Side-chain changes in a minibinder designed against Mesorhizobium ParE

The target was the plasmid stabilization protein ParE from Mesorhizobium, a member of a family of bacterial toxin–antitoxin toxins. The site lay mainly along two helices and the loop joining them, and extended to a strand near the N-terminus. All structures and binding effects described here are model predictions, and experiments might show otherwise.

Target sequence: MRHELTQPAERDIRDILRNSMQMFGPQQVRSYARIIERGLELVSEDPDRPGSIERDELAAGVRLLHLEIAARRRGGAAHCLYYMKGRLSDETIGVIVVRVLHERMEPRHRVIRALKNVARAKAGSPEIPDGDEPSSGPGSSFESS

Starting binder sequence: MKELTKEEKEFLKFKKKAEKLFEYQEKLEKEFKKSGDQELYNSLSSVMAKIIIKFFLRFFKKK

In silico complex, binder last:
Amino acid sequence: MRHELTQPAERDIRDILRNSMQMFGPQQVRSYARIIERGLELVSEDPDRPGSIERDELAAGVRLLHLEIAARRRGGAAHCLYYMKGRLSDETIGVIVVRVLHERMEPRHRVIRALKNVARAKAGSPEIPDGDEPSSGPGSSFESS
Amino acid sequence: MKELTKEEKEFLKFKKKAEKLFEYQEKLEKEFKKSGDQELYNSLSSVMAKIIIKFFLRFFKKK
Repeated sequence: MRHELTQPAERDIRDILRNSMQMFGPQQVRSYARIIERGLELVSEDPDRPGSIERDELAAGVRLLHLEIAARRRGGAAHCLYYMKGRLSDETIGVIVVRVLHERMEPRHRVIRALKNVARAKAGSPEIPDGDEPSSGPGSSFESS
Repeated sequence: MKELTKEEKEFLKFKKKAEKLFEYQEKLEKEFKKSGDQELYNSLSSVMAKIIIKFFLRFFKKK
């Protein structure tokens, strides 16, 4: 399957890697970037893979993969991928990575907020009623077919 | 006063480039958030995350 990330998930990865390069040397920074990449590959290859955990109480269909599984070493990573299956921007079904959170962070509100942002983006429009129109536009004439 | 190794100098250059990349991404976030085109913004977020990861992996991939 292909995967996409929410904007909060992308920011999570940026913050993780920015912090990593400020705190650690180049070998450790590269290793953690590879771990994140591998985690994304694992959930894309099999979203229901062994080692993943159902977290439906956060939101229906949400799963968790602890990145230490991608590191193949206990304690090799401290972050969790929160993800689910869903419709991607190209209309195919794939994996949406909702957040990438430190294992000590409470996930509920962070996951719910990210999912609300996805839903608003898929709605595509502001709450302004397009059909209300009158017409400021040429609503009377041009359209209809 | 300690002098930097070749590897330490390259890592400092990398950090400067990475901060520039992060700044660019932050600017894009602000612009697309203002535009209201949230679906394009989310699609770009996926691309930007993959670029960040590749940037980190390719800079250090050699010995």

The binder had two helices. The first ran past target Q7, E10, R14, R18 and M21, while the second reached from the target's strand to A33, R34 and E37. Each variant was made from, and compared with, the best design so far, termed the reference. Changes are numbered along the binder.

E19W was predicted to diminish binding sharply. Binder E19 had formed a salt bridge with target R18 and rested against M21, whereas the variant could not be placed reliably on the target. Tryptophan is bulky and uncharged, so lost charge pairing or crowding may have been responsible.

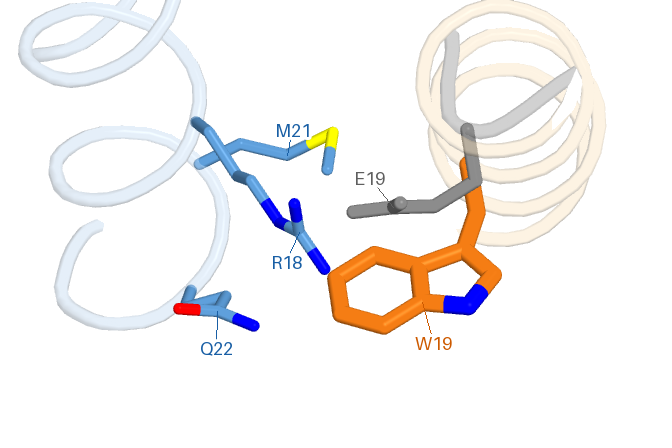
E19W is shown near target R18, M21 and Q22, with the old side chain in gray, the new one in orange and target residues in blue. These views use one predicted model apiece and draw its polar contacts as dashes; the text goes by what most predictions agree on, which may be fewer bonds.

With K15W+Q38T, predicted affinity fell steeply, and no dependable binding mode emerged. Binder K15 had lain against target M21, and Q38 against target A121. A rigid indole may fit poorly in place of a flexible lysine, but the shorter threonine could also have contributed.

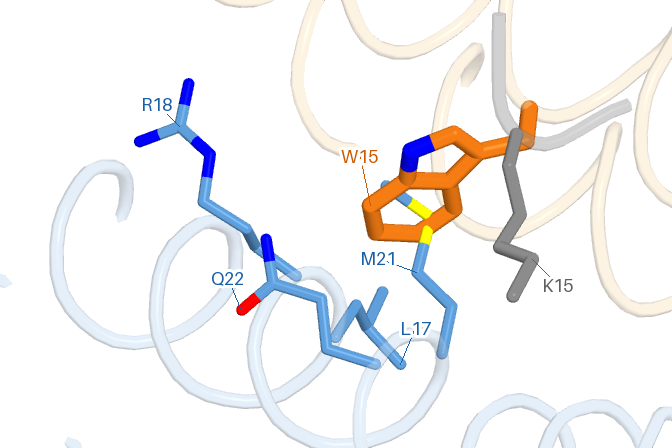
K15W is superposed on the reference pose near target L17, R18, M21 and Q22.

E26W was predicted to be deleterious. The salt bridge from binder E26 to target R18 disappeared, and the tryptophan found no lasting contact. Binder M48 and A49 also lost their packing against target E10 and L5, respectively. An acid appeared to suit this arginine-rich face better than an aromatic ring.

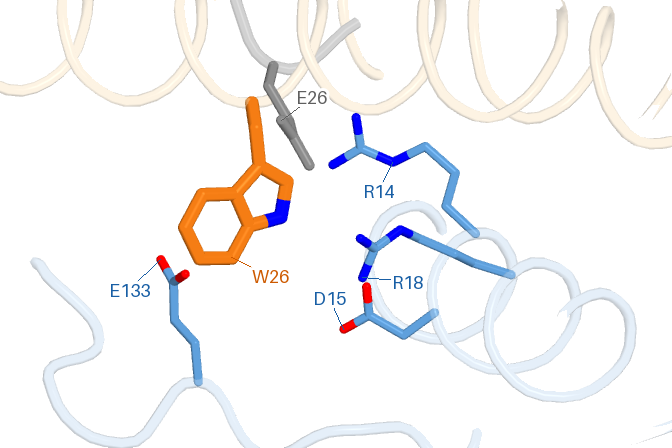
E26W is shown with target R14, D15, R18 and E133.

The calculation strongly disfavored K15F+E29N, leaving its placement uncertain. Besides replacing the lysine against target M21, this variant neutralized binder E29, which had paired with target R11 and R14 and hydrogen-bonded to Q7, although it sat near the like-charged E10. The effects of the two changes could not be separated.

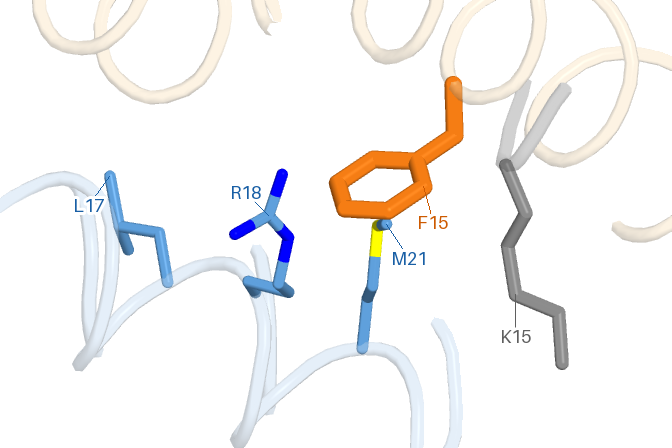
K15F is superposed on the reference pose near target L17, R18 and M21.

For E7R+K15V+A18S, predicted binding was greatly reduced, with no well-defined complex. Binder E7 had only grazed target P26, but K15 and A18 had both packed against target M21. A short, branched valine and a polar serine might cover that methionine less well, although the charge reversal may also have mattered.

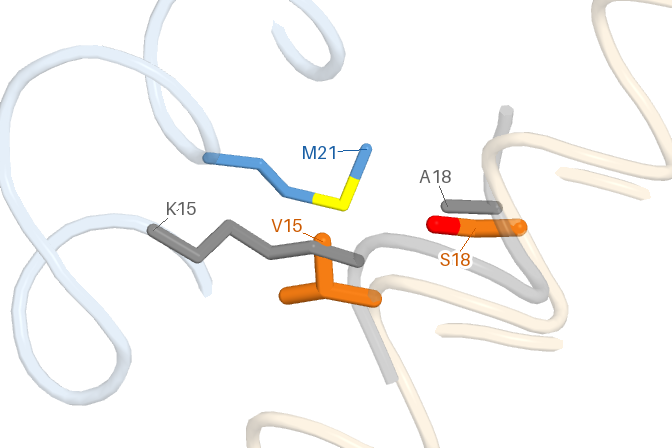
K15V and A18S are shown beside target M21.

F22N+E29D was predicted to be highly deleterious and gave no reliable pose. Binder F22 had spread across target R14, R18 and M21, a surface that a small amide could hardly cover. Aspartate kept the charge at binder position 29 but shortened its reach toward the target arginines. Either loss was a plausible cause.

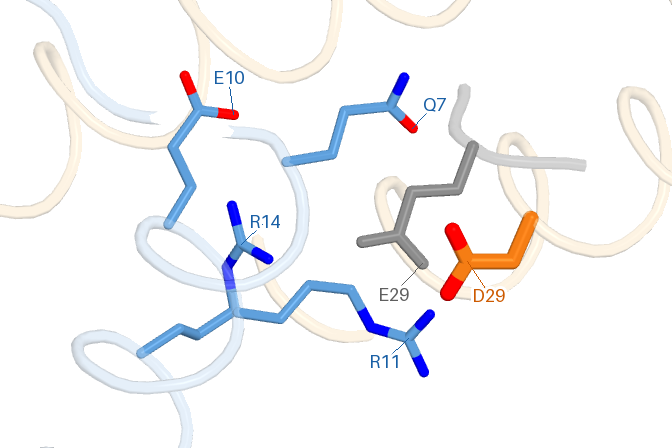
E29D is shown with target Q7, E10, R11 and R14.

Predicted affinity dropped sharply for F22Y+Q25E+F56Q, and the binder's position was unresolved. Binder F56 had packed against the hydrophobic target residues L17, M21 and V29, a poor setting for glutamine. The variant also added a hydroxyl to the ring at position 22 and an acid at position 25, which had lightly touched target E10 and R14. No single change could be blamed.

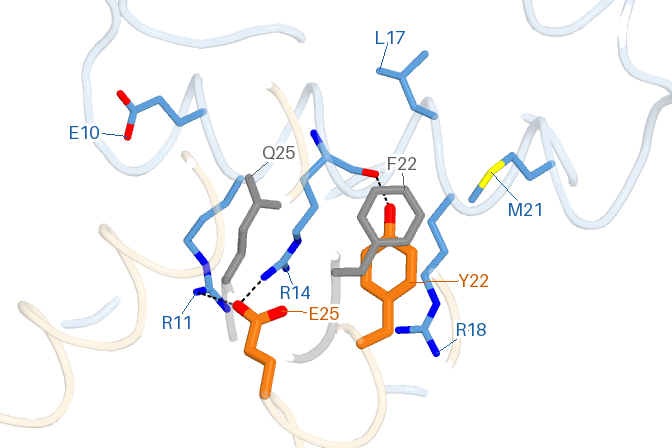
F22Y and Q25E are shown with target E10, R11, R14, L17, R18 and M21.

K15M+I52Y+L57Q was strongly disfavored by the calculation, which found no convincing arrangement. In the reference, binder K15 met target M21, I52 met R14, and L57 lay across A33, R34 and E37. The larger tyrosine or the polar glutamine may have disturbed the second helix, though a role for the methionine was not excluded.

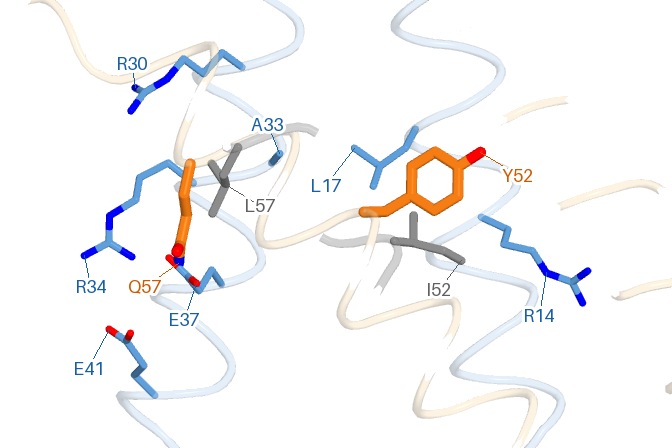
L57Q and I52Y are superposed on the reference pose near target R14, L17, A33, R34 and E37.

L57R alone was predicted to diminish binding severely, again without a trustworthy pose. Although arginine might have paired with target E37, it introduced positive charge near target R30 and R34 and removed the leucine against A33. This suggested that the position needed nonpolar packing more than a charge partner.

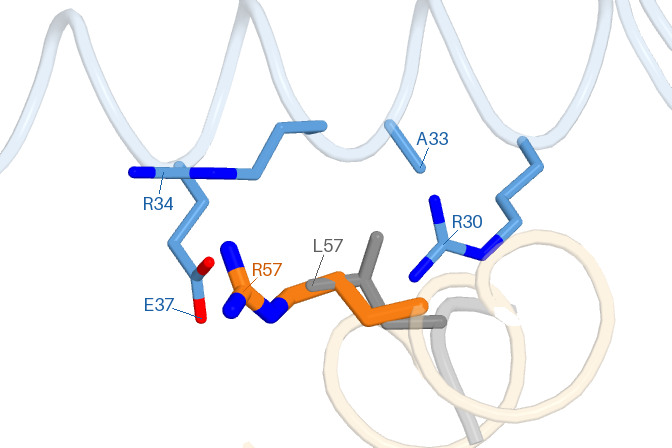
L57R is superposed on the reference pose near target R30, A33, R34 and E37.

With E29Y, predicted affinity rose. The binder glutamate's salt bridges to target R11 and R14 and its hydrogen bond to Q7 gave way to a tyrosine that packed against Q7 and E10 and hydrogen-bonded to E10. Repulsion from E10 was thus probably replaced by a favorable contact, with a reach and ring surface that asparagine and aspartate lacked. Binder E26 switched from target R18 to R14, and S45 gained a hydrogen bond to the target Q7 backbone, while F22 lost contact with target M21 and K50 with target H3. This variant became the reference.

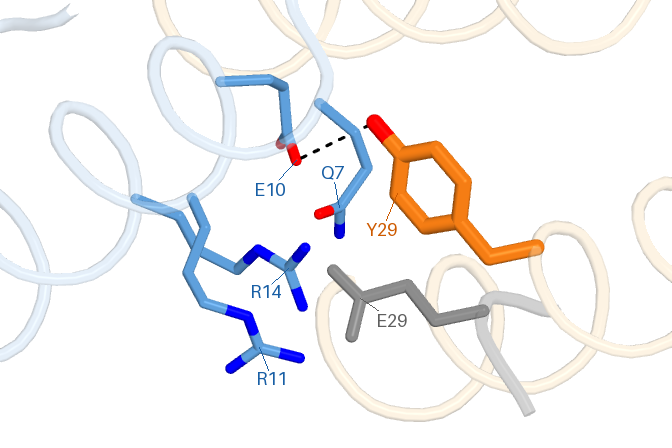
E29Y is shown with target Q7, E10, R11 and R14.

F11Y+S45A was predicted to boost binding and was carried forward. Binder F11 had packed against target M21, G25 and P26. The tyrosine lay on F24, G25 and P26 and hydrogen-bonded to the backbone of M21 and F24, as a hydroxyl can where a helix ends and exposes its backbone. Binder A45 traded the serine's hydrogen bond for packing against target Q7 and E10, and binder F14 came into contact with target M21. Either change could have supplied the gain.

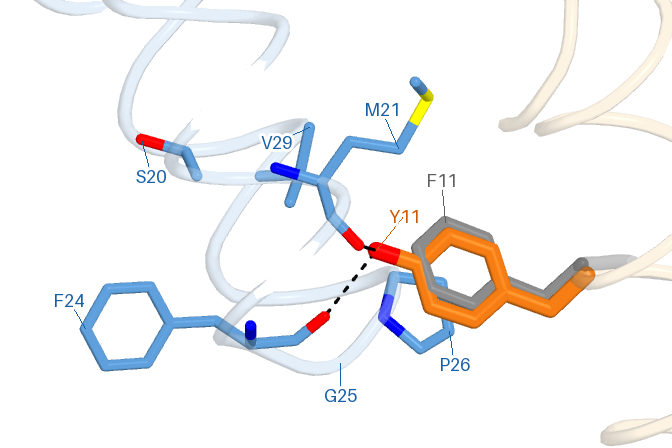
F11Y is shown with target S20, M21, F24, G25, P26 and V29.

Predicted binding was much reduced by K15Y+L57F, and the complex was poorly determined. Aromatic rings replaced the binder lysine beside target M21 and the leucine over target A33, R34 and E37. Crowding was conceivable at either site, so hydrophobicity alone might not suffice at position 57.

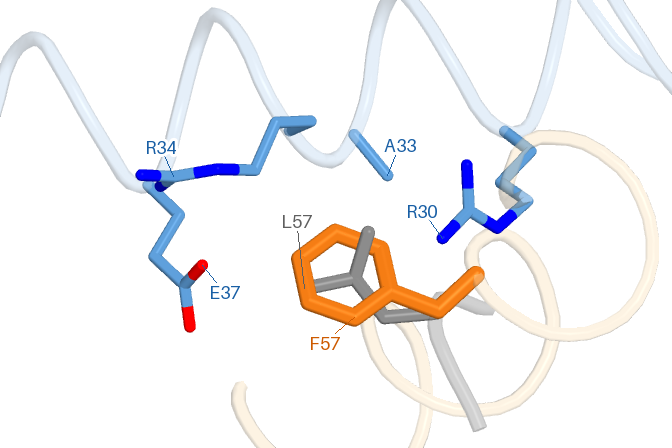
L57F is superposed on the reference pose near target R30, A33, R34 and E37.

F60G was predicted to be essentially neutral and was not retained. Binder F60, in the C-terminal loop, had packed against target P26 and R30. Glycine lost that packing but made a backbone hydrogen bond to R30, and binder Q25 gained a hydrogen bond to target E10. The ring therefore seemed dispensable, or its loss was offset.

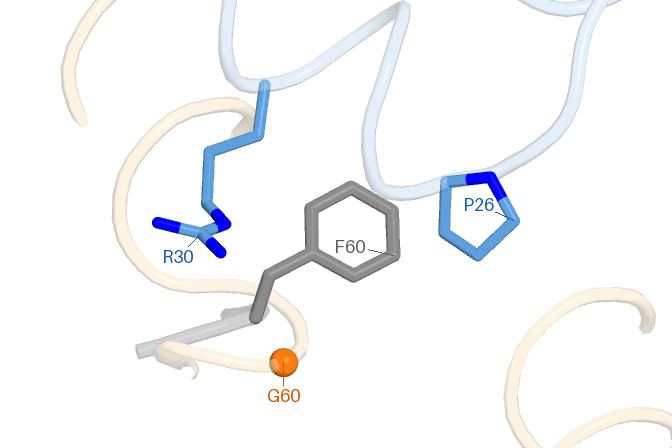
F60G is shown with target P26 and R30.

F14Y+A45V caused a large fall in predicted affinity, with no secure placement. Binder F14 had touched target M21, and A45 had fitted against target Q7 and E10. Valine is larger than the serine or alanine accommodated there and less suited to a helix, but the added hydroxyl at position 14 was an alternative explanation.

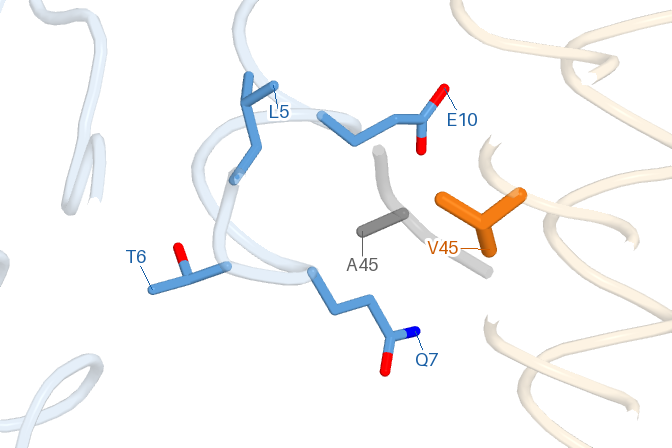
A45V is superposed on the reference pose near target L5, T6, Q7 and E10.

Y11Q+S46Y+I53L was predicted to be strongly deleterious, and its binding mode remained unclear. It removed the binder tyrosine from the target's loop and reshaped the side chain against target E37. It also put a large ring in place of binder S46, which had touched target E4 and hydrogen-bonded to the L5 backbone. Any of these could have impaired the fit.

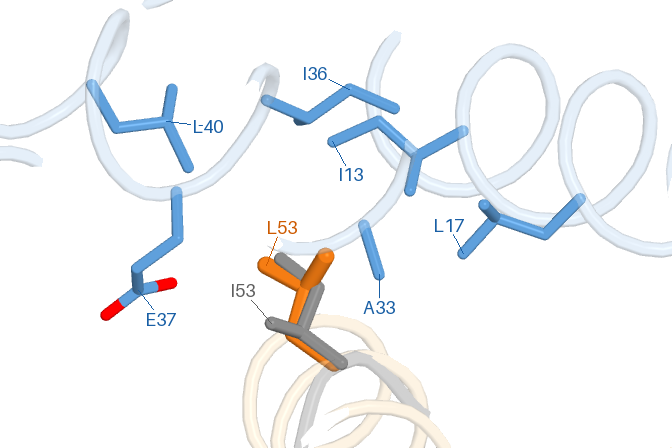
I53L is shown with target I13, L17, A33, I36, E37 and L40.

For E26D+L57I+K63N, predicted binding was improved, and the variant became the reference. Binder E26 had by then paired with target R11 and R14, and the shorter aspartate kept only the R14 salt bridge. I57 preserved the packing on target A33, R34 and E37 and added a backbone hydrogen bond to R30, while binder F22 gained one to target R14. Position 63 made no stable contact before or after. The interface changes conserved charge and nonpolar character, but none was tested alone.

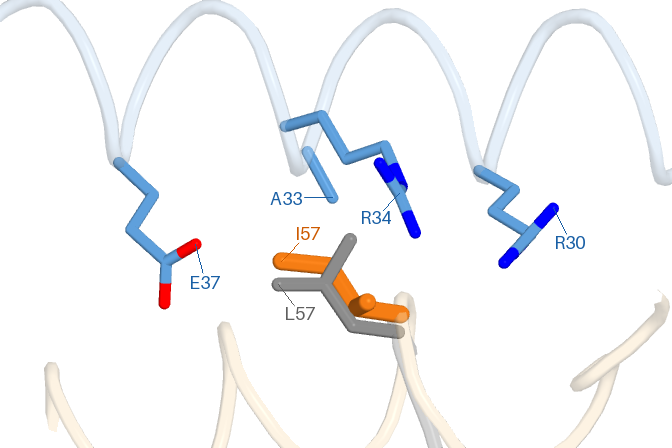
L57I is shown with target R30, A33, R34 and E37.

S43K+M48S was predicted to diminish binding greatly. The binder adopted a different pose, in which S48 touched target M21, whereas M48 had packed against target E10. Neither residue at binder position 43 made a persistent contact. Losing the long methionine may have loosened the original arrangement, although the lysine could have acted indirectly.

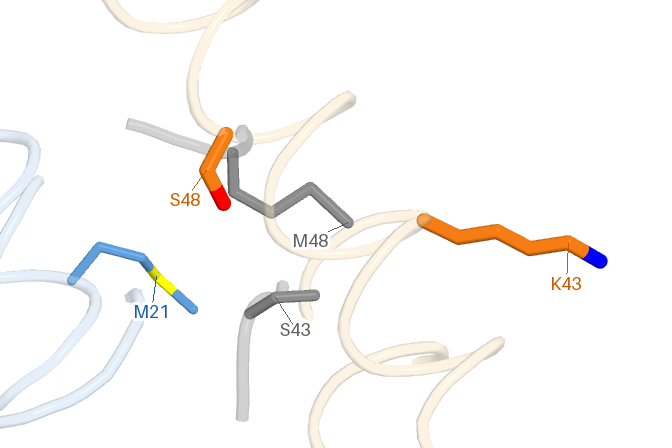
M48S and S43K are shown near target M21, with the old binder superposed on the new pose.

The calculation heavily disfavored A18N+F60M+K62R and returned no credible pose. Binder A18 had packed against target M21, F60 against P26 and R30, and K62 had only brushed R30. Since position 60 had tolerated glycine, the larger, polar asparagine beside M21 was a reasonable suspect, though an unproven one.

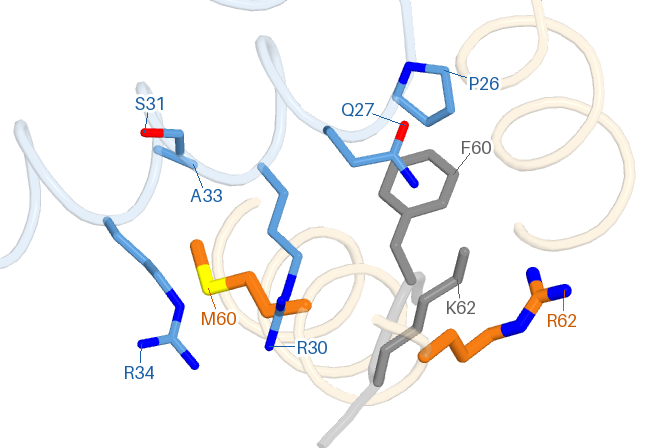
F60M and K62R are superposed on the reference pose near target P26, R30, A33 and R34.

The best design overall carried F11Y+E26D+E29Y+S45A+L57I+K63N. Its predicted binding was greatly improved over the start, and its interface was modelled with confidence.

Final binder sequence: MKELTKEEKEYLKFKKKAEKLFEYQDKLYKEFKKSGDQELYNSLASVMAKIIIKFFIRFFKKN

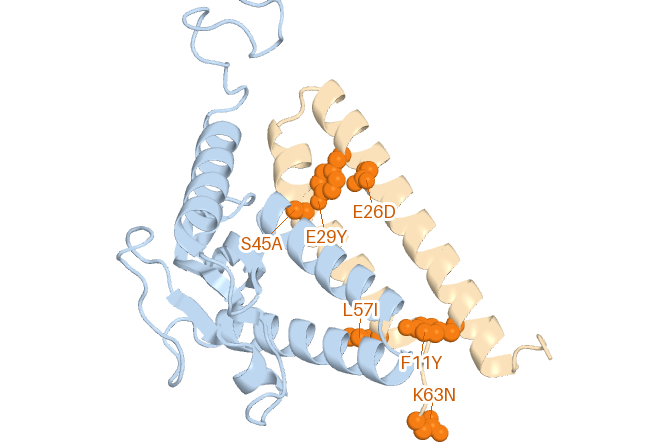
The final complex is shown with the target in pale blue, the binder in pale orange and side chains differing from the start as orange spheres.

Overall, the predictions favored a binder that surrounded target M21 with F14, K15, A18, E19 and F56, and placed a tyrosine at position 11 against the adjoining loop backbone. Target R18 and R14 were met by acids at binder positions 19 and 26, with F22 lying across both arginines. Target Q7 and E10 favored a tyrosine at position 29, supported by Y41, a small residue at 45 and M48. Farther along the second helix, the favored designs kept a small hydrogen-bonding S46 by the target's strand, I52 against target R14, and I53 and leucine or isoleucine at 57 toward target E37. The ring at position 60 appeared optional.

The clearest changes to avoid, each disfavored on its own, were tryptophan in place of either acid and arginine at position 57. Replacing K15, making A18 or F56 polar, enlarging positions 45 or 46, and shortening M48 were also disfavored by the calculation, but only in combination with other changes, so those cautions were less certain.